Scientist: The target is bacterial ribonuclease 3, an enzyme that cuts double-stranded RNA.

Its sequence is: MKLPILGHTFRNADLLARALTHPSARTSPGALGDNQQLEFLGDAILQAALSDLLIATHPTSSEGELTAMRASLANRHTLSELGRELGLSPFLRVGVDAAREKVHESTGALADVWEAILGAIFLDAGYQPARTWTASVYGDRIAQAKKIAEQANPKGQLQELLQSRNQPVPVYELLESVGPDHEKTFTIRVLVDEKEIGRGTGRSRKSAESTAAAHALGQIT

The starting minibinder is: MKSKKELEDGLKEAEEIIETSDDEDEVAEAIQKKNGLAALQEFYDEGVVNDDEFDELLEYLLR

Computed backbone of the complex, before any changes:
């Protein structure tokens, strides 16, 4: 079965039909059932495919950096975003109550179906087609993974970069807190070996620390 | 073509349900089915699916 939005033509149409079947729509007594087992498989294949692609695209990144990049790409928000971009919602089979609740448009259902389709491609055609499909759907996100990981967790990324360079852990210092109590702006700097490597502002200390870490990453990379 | 008529009939049925039904669950299902059938029609018109691929996907969408 060919669903053109996928760019993969299934030899076994039942695999695609099963991948598109949300648990709320279990209607057949047959062995196929819903997409839960395919999702389980697809999660493992996604981890392998993303690791494979990230190593190839970021050959000088440390294991810790690669782990953070993979985590920034292999999450429910990203998977649901990919599912929406593909236009999967009209093709999901959901139960009657689930259709009224728009489950086929939900973050959870779209993320699960995306993984289930990957699992189905793996069973239908093997790892290389699954890896190729992952690369195609993720697109530029693979090349931008370092930036995406830094934006999602700049403090964690700064710590990983410093550790990979055998440097001390960063220290965050509050420089200033201005404004009324309910609308304060915090200015924080980040130091390594007592040297300032970045600074940032935010509406909370944690937000300002994240901004300072992001600034430092831009300065030392 | 018989399958193309089935698609047209499916779209008409979904539209009728959307316009006349008081059942929110039934309307929601019809909207999703309409969107899938409309996408299939576009795939066929653009030449991205052949007659056999159209028929197979149509059977899936008509449930």
């Amino acid at each position: 079965m060919k669903l053109p939005i996928l760019g993969h033509t299934f030899r076994n149409a039942d695999l695609l039909a099963r991948a598109l079947t949300h648990p709320s729509a279990r209607t057949s007594p047959g062995a196929l059932g819903d997409n839960q087992q395919l999702e389980f498989l697809g999660d493992a294949i996604l981890q392998a495919a993303l690791s494979d692609l990230l190593i190839a695209t970021h050959p000088t990144s440390s294991e810790g950096e690669l782990t953070a990049m993979r985590a920034s790409l292999a999450n429910r928000h990203t998977l649901s975003e990919l599912g929406r971009e593909l236009g999967l919602s009209p093709f999901l089979r959901v139960g009657v109550d689930a259709a009224r609740e728009k489950v086929h448009e939900s973050t959870g259902a779209l993320a699960d179906v995306w993984e289930a389709i990957l699992g189905a491609i793996f069973l239908d055609a093997g790892y290389q087609p699954a890896r190729t499909w992952t690369a195609s759907v993720y697109g530029d996100r693979i090349a931008q993974a370092k930036k995406i990981a830094e934006q999602a967790n700049p403090k964690g990324q700064l710590q990983e970069l410093l550790q990979s360079r055998n440097q001390p852990v960063p220290v965050y210092e509050l420089l200033e807190s201005v404004g009324p109590d309910h609308e304060k702006t915090f200015t924080i700097r980040v130091l390594v070996d007592e040297k300032e490597i970045g600074r940032g502002t935010g509406r909370s200390r944690k937000s300002a620390e994240s901004t300072a870490a992001a600034h430092a990453l831009g300065q030392i990379t | 073509m018989k399958s193309k008529k089935e698609l047209e009939d499916g779209l008409k049925e979904a539209e009728e349900i959307i316009e006349t039904s008081d059942d929110e669950d039934e309307v929601a299902e019809a909207i999703q089915k309409k969107n899938g059938l409309a996408a299939l029609q576009e795939f066929y018109d653009e030449g991205v699916v052949n007659d056999d691929e159209f028929d197979e996907l149509l059977e899936y969408l008509l449930r």

Where is the site?

Colleague: It spans the target's N-terminal loop, the helix bearing L16 and A17, and a stretch around F91 and R100, all faced by the binder's second and third helices. None of these binders has been made or tested, so structures and outcomes alike are computed.

Scientist: Is the binder improved by A to V at position 28 and Y to I at position 60?

Colleague: It appears so, and this candidate becomes the reference. In helix 2, V28 touches the target's V96 instead of A99, keeping R100. In helix 3, I60 trades tyrosine's wider contacts and hydrogen bonds for the target's nonpolar L16 and A17. The pose also shifts, so neither mutation can take the credit.

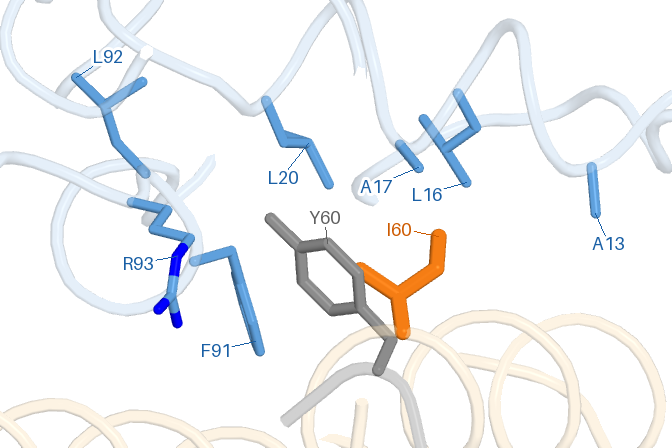
Y to I at binder position 60 near target L16, A17 and F91, with the old side chain gray, the new orange and target residues blue. Each close-up shows one of several predicted models, with close polar atoms joined by dashes; a bond that most other predictions lack is treated as absent in the text.

Scientist: Are L to Y at 57 and R to K at 63 likely to harm binding?

Colleague: Yes, likely severely. Binder L57 only grazed the target's L16 and L20, while R63, in the tail, formed a salt bridge with target D14. This candidate has no reliable pose to explain the loss.

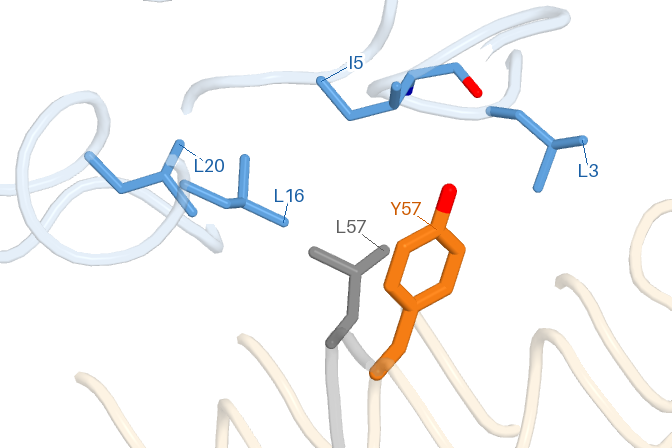
L to Y at binder position 57 near target L16 and L20.

Scientist: How does it bind with V to K at 48 and E to Q at 56?

Colleague: Far more tightly, by prediction, making it the reference. The binder's loop residue 48 still touches target K2 and gains a backbone-to-backbone hydrogen bond with I5. Q56 holds the target's F10 backbone as glutamate did. The added bond may help, as may shedding a charge beside F10.

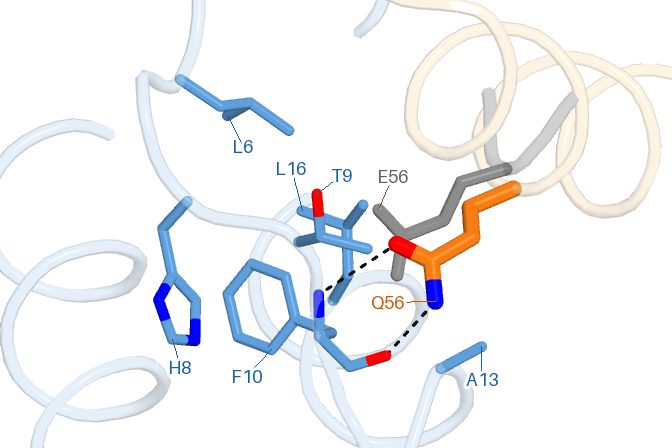
E to Q at binder position 56 near target F10.

Scientist: Do E to A at 46 and N to Q at 50 leave binding intact?

Colleague: Yes, predicted binding is essentially untouched, and the reference stays. Binder position 46 loses its salt bridge to target K2, and loop position 50 its faint contact with T9. Either these matter little here, or a new bond from binder E53 to the target's I5 backbone compensates.

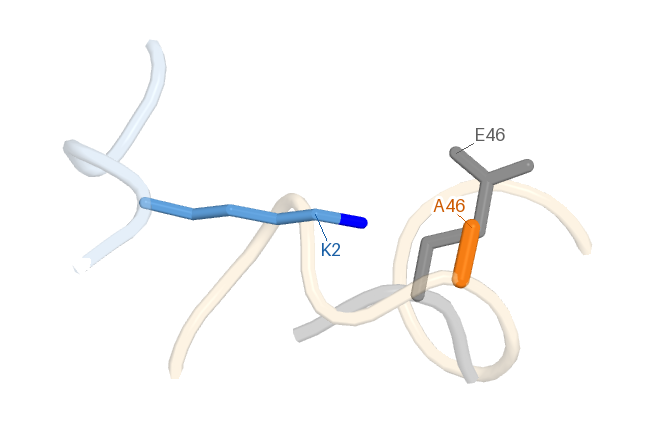
E to A at binder position 46 near target K2.

Scientist: Is it improved by D to E at 52 and E to L at 53?

Colleague: It appears so, and both carry forward. In helix 3, E52 still touches target T9, while L53 trades a hydrogen bond to the G7 backbone for contact with L6, a plausible hydrophobic match. Binder N50 also gains a hydrogen bond to T9.

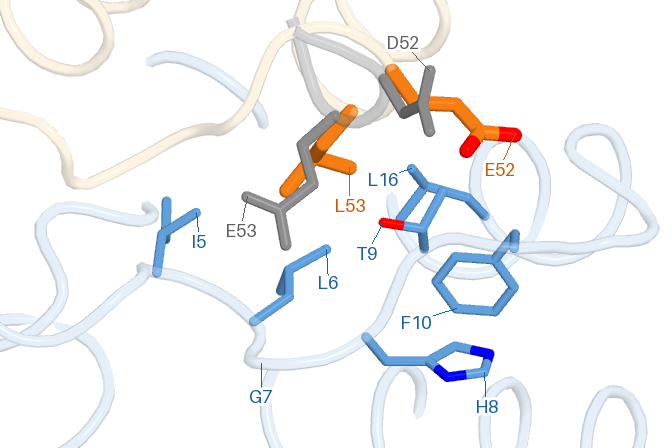
D to E at binder position 52 and E to L at 53 near target L6 and T9.

Scientist: Are L to Y at 53 and L to K at 61 likely to be harmful?

Colleague: Yes, likely very harmful. Y53 gains hydrogen bonds to the target's N-terminal backbone, but binder K48 and N50 lose theirs. K61 also largely gives up leucine's contact with target F91. New bonds may not repay those they displace.

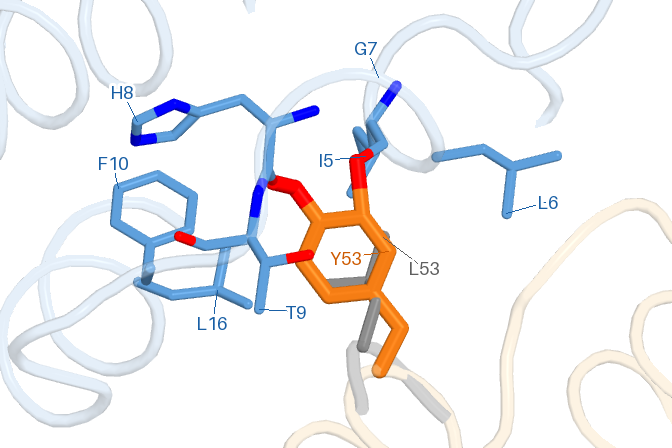
L to Y at binder position 53 near target I5, H8 and T9.

Scientist: Describe binding with A to W at 39 and I to M at 60.

Colleague: It is predicted to be far weaker than the reference. In helix 2, A39 touches the target's P90 and F91, whereas tryptophan keeps only P90. M60 exchanges target L16 for L20. Both may fit the hydrophobic surface less well.

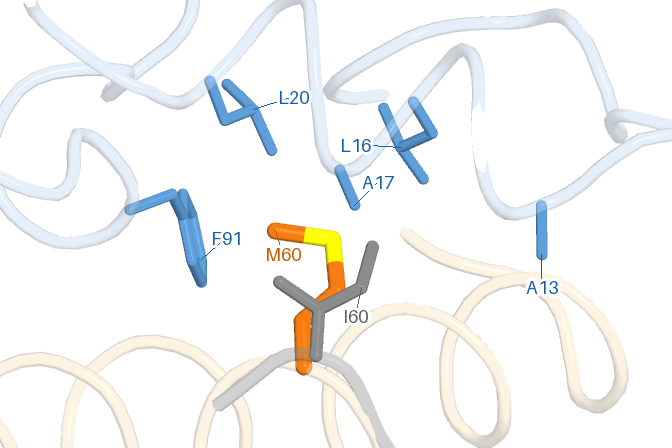
I to M at binder position 60 near target L16, A17 and L20.

Scientist: Does binding survive E to A at 46 with N to Y at 50?

Colleague: No, the prediction is a large loss. The salt bridge to target K2 goes, as do the bonds from binder positions 50 and 48 to T9 and I5. Alanine at 46 was tolerated earlier, which points toward the tyrosine, though the reference has since changed.

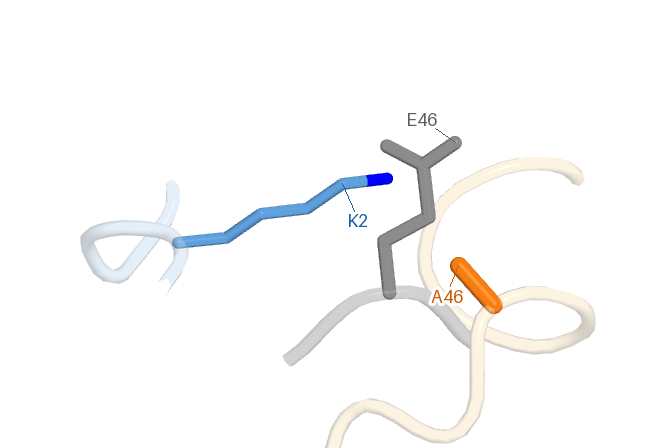
E to A at binder position 46 near target K2.

Scientist: Do D to E at 25 and Q to E at 32 improve it?

Colleague: It appears not; binding worsens sharply. In helix 2, E25 loses the salt bridge to target R100 despite keeping its charge. E32 bonds to the target's H104 instead of the V94 backbone. Glutamine's amide can donate a hydrogen bond to a backbone carbonyl, which charged glutamate cannot.

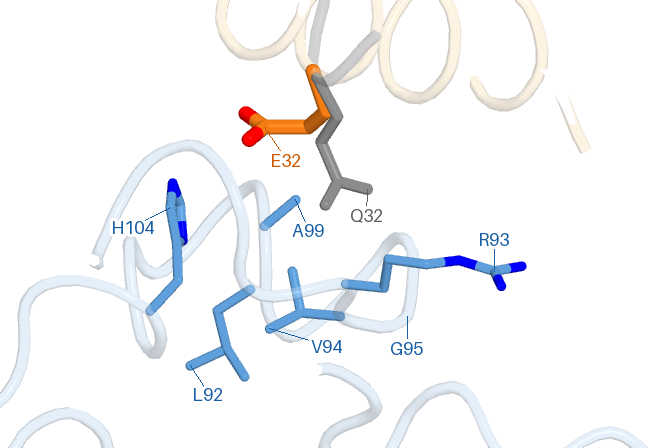
Q to E at binder position 32 near target V94 and H104.

Scientist: Would D to W at 25 and A to V at 39 be harmful?

Colleague: Yes, likely by a wide margin. W25 still touches target V96 but cannot form a salt bridge with R100, and binder E24 taking over that role brings no rescue. V39 keeps alanine's partners, so contacts reveal no cost there.

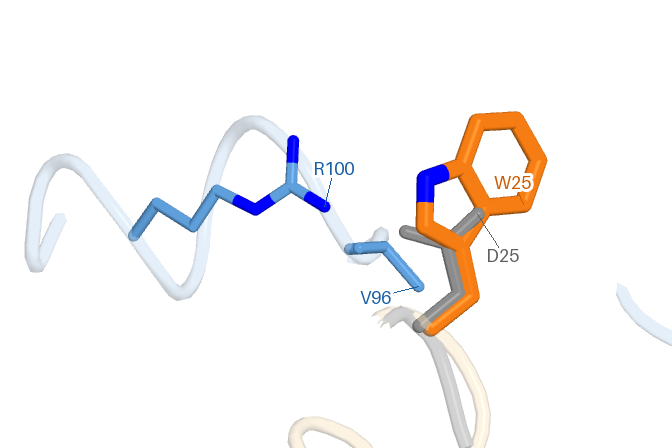
D to W at binder position 25 near target V96 and R100.

Scientist: How do F to Y at 43 and L to H at 57 compare with the reference?

Colleague: Modelled binding is much weaker. In helix 2, Y43 adds hydrogen bonds to the target's L86 and G87 backbone, while H57 keeps L16 but loses F91. Burying polar groups on this oily surface may cost more than the bonds return.

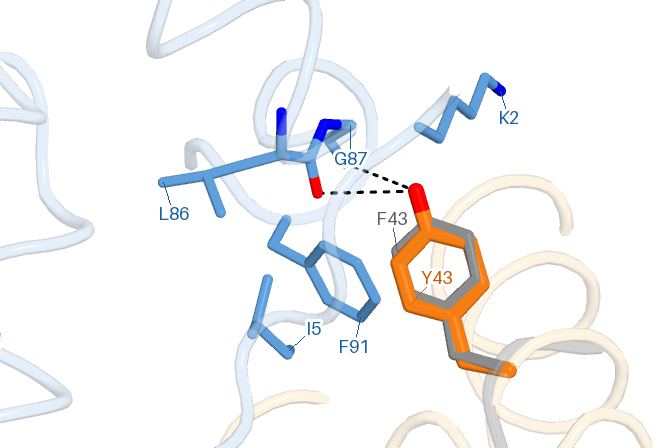
F to Y at binder position 43 near target L86, G87 and F91.

Scientist: Do A to I at 39 and N to E at 50 leave binding intact?

Colleague: No, they are predicted to impair it. I39 still meets the target's P90 and F91, but E50 loses the hydrogen bond to T9. That loss or isoleucine's bulk could be responsible.

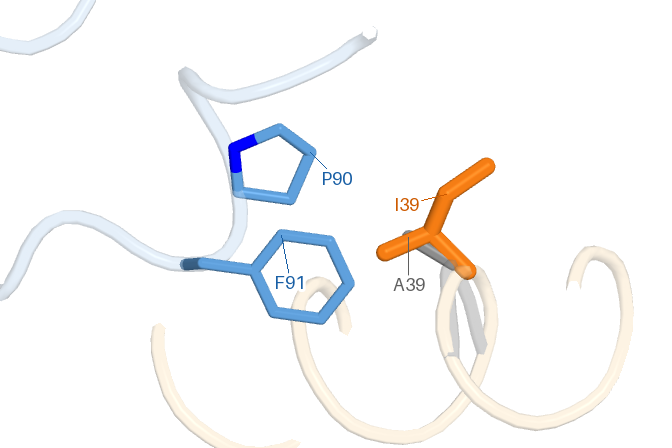
A to I at binder position 39 near target P90 and F91.

Scientist: Is it improved by A to W at 39 and E to L at 52?

Colleague: It appears not; binding worsens greatly. L52 keeps the contact with target T9, but position 39 again loses F91, as does binder L57. Tryptophan may be too large for this spot.

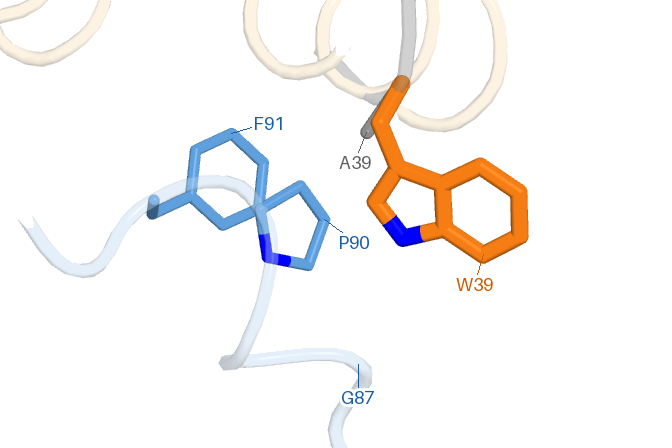
A to W at binder position 39 near target P90 and F91.

Scientist: Are E to R at 24 and D to W at 25 likely to hurt?

Colleague: Yes, likely harmful. Binder position 24 only skims target R100 either way, while W25 again forfeits that salt bridge. A new one between binder E29 and target R93 apparently does not make up for it.

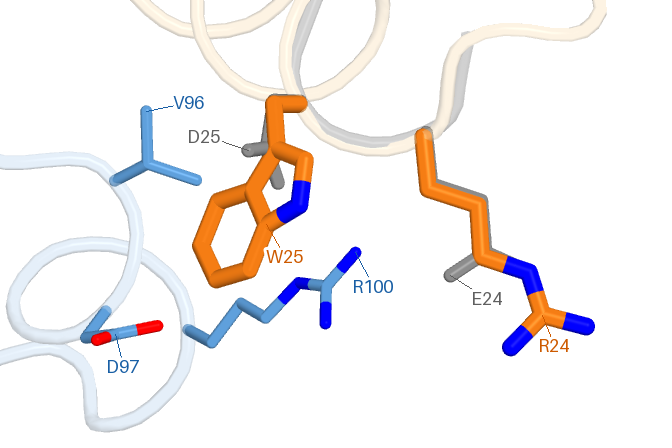
E to R at binder position 24 and D to W at 25 near target V96 and R100.

Scientist: Describe binding with K to A at 48 and I to T at 60.

Colleague: It is expected to be weaker than the reference. A48 loses the backbone bond to target I5, suggesting that the side chain helps position the loop. The smaller, more polar T60 keeps target A17 but loses L16.

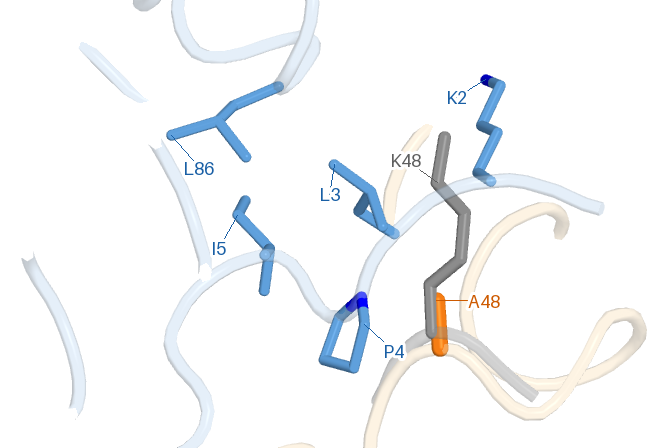
K to A at binder position 48 near target K2 and I5.

Scientist: Does binding hold up with E to D at 24 and A to G at 39?

Colleague: No, predicted binding falls. Position 24 remains marginal, while G39 loses target P90 and scarcely reaches F91. Alanine's methyl probably fills useful space, and glycine also tends to destabilize helices.

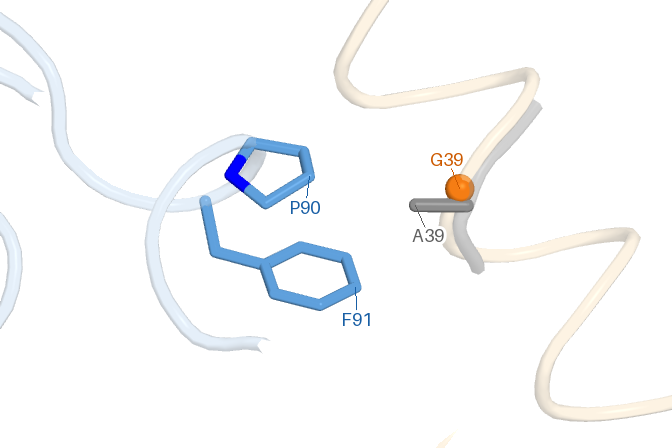
A to G at binder position 39 near target P90 and F91.

Scientist: Do E to D at 46 and L to E at 57 improve it?

Colleague: It appears not; binding drops steeply. The shorter D46 loses the salt bridge to target K2. E57 loses target L16 and puts a charge against F91, probably the larger cost, since that bridge was dispensable earlier.

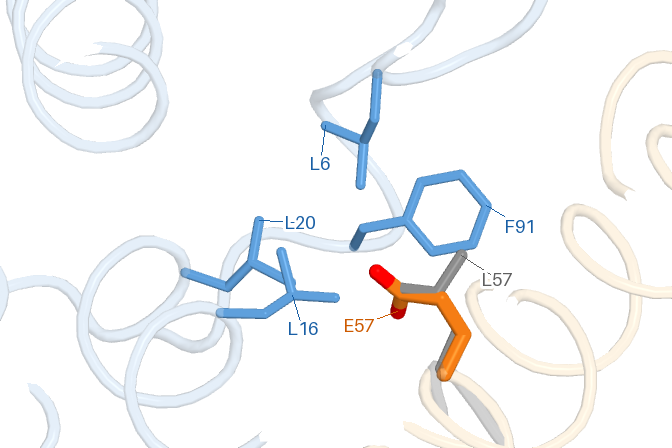
L to E at binder position 57 near target L16 and F91.

Scientist: Are Q to M at 32 and Q to G at 56 likely to be harmful?

Colleague: Yes, likely harmful. M32 loses the hydrogen bond to the target's V94 backbone, and G56 loses the one to F10, along with all steady contact. Neither has a side chain that can stand in for an amide.

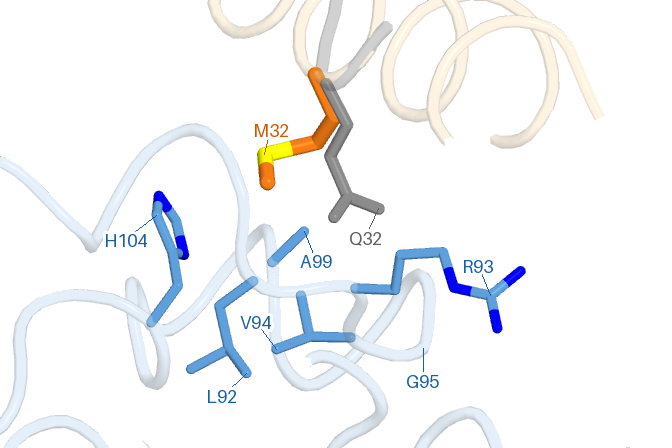
Q to M at binder position 32 near target V94, A99 and H104.

Scientist: Which candidate is best overall?

Colleague: The one carrying V28, K48, E52, L53, Q56 and I60. It is predicted to bind far better than the start, with a confidently modelled interface.

Its sequence is: MKSKKELEDGLKEAEEIIETSDDEDEVVEAIQKKNGLAALQEFYDEGKVNDELFDQLLEILLR

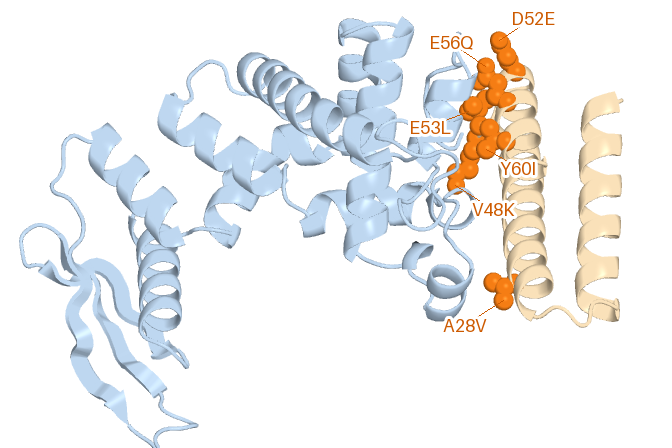
The final complex, with the target pale blue, the binder pale orange and side chains that differ from the start as orange spheres.

Scientist: What does this target want from a binder?

Colleague: The predictions favor a hydrophobic center: binder A39, L40, F43, L57 and L61 around target F91, with I60 against L16 and A17, and L53 against L6. Around it, they favor glutamines at 32 and 56 bonding to the target's backbone, K48 pairing its backbone with I5, N50 reaching T9, and D25 meeting R100.

Mutations came in pairs, so individual roles are inferences. Still, the predictions argue against anything larger or smaller than alanine at 39, polar or charged groups at 57 and 61, and tyrosines that add hydrogen bonds at the expense of existing fit.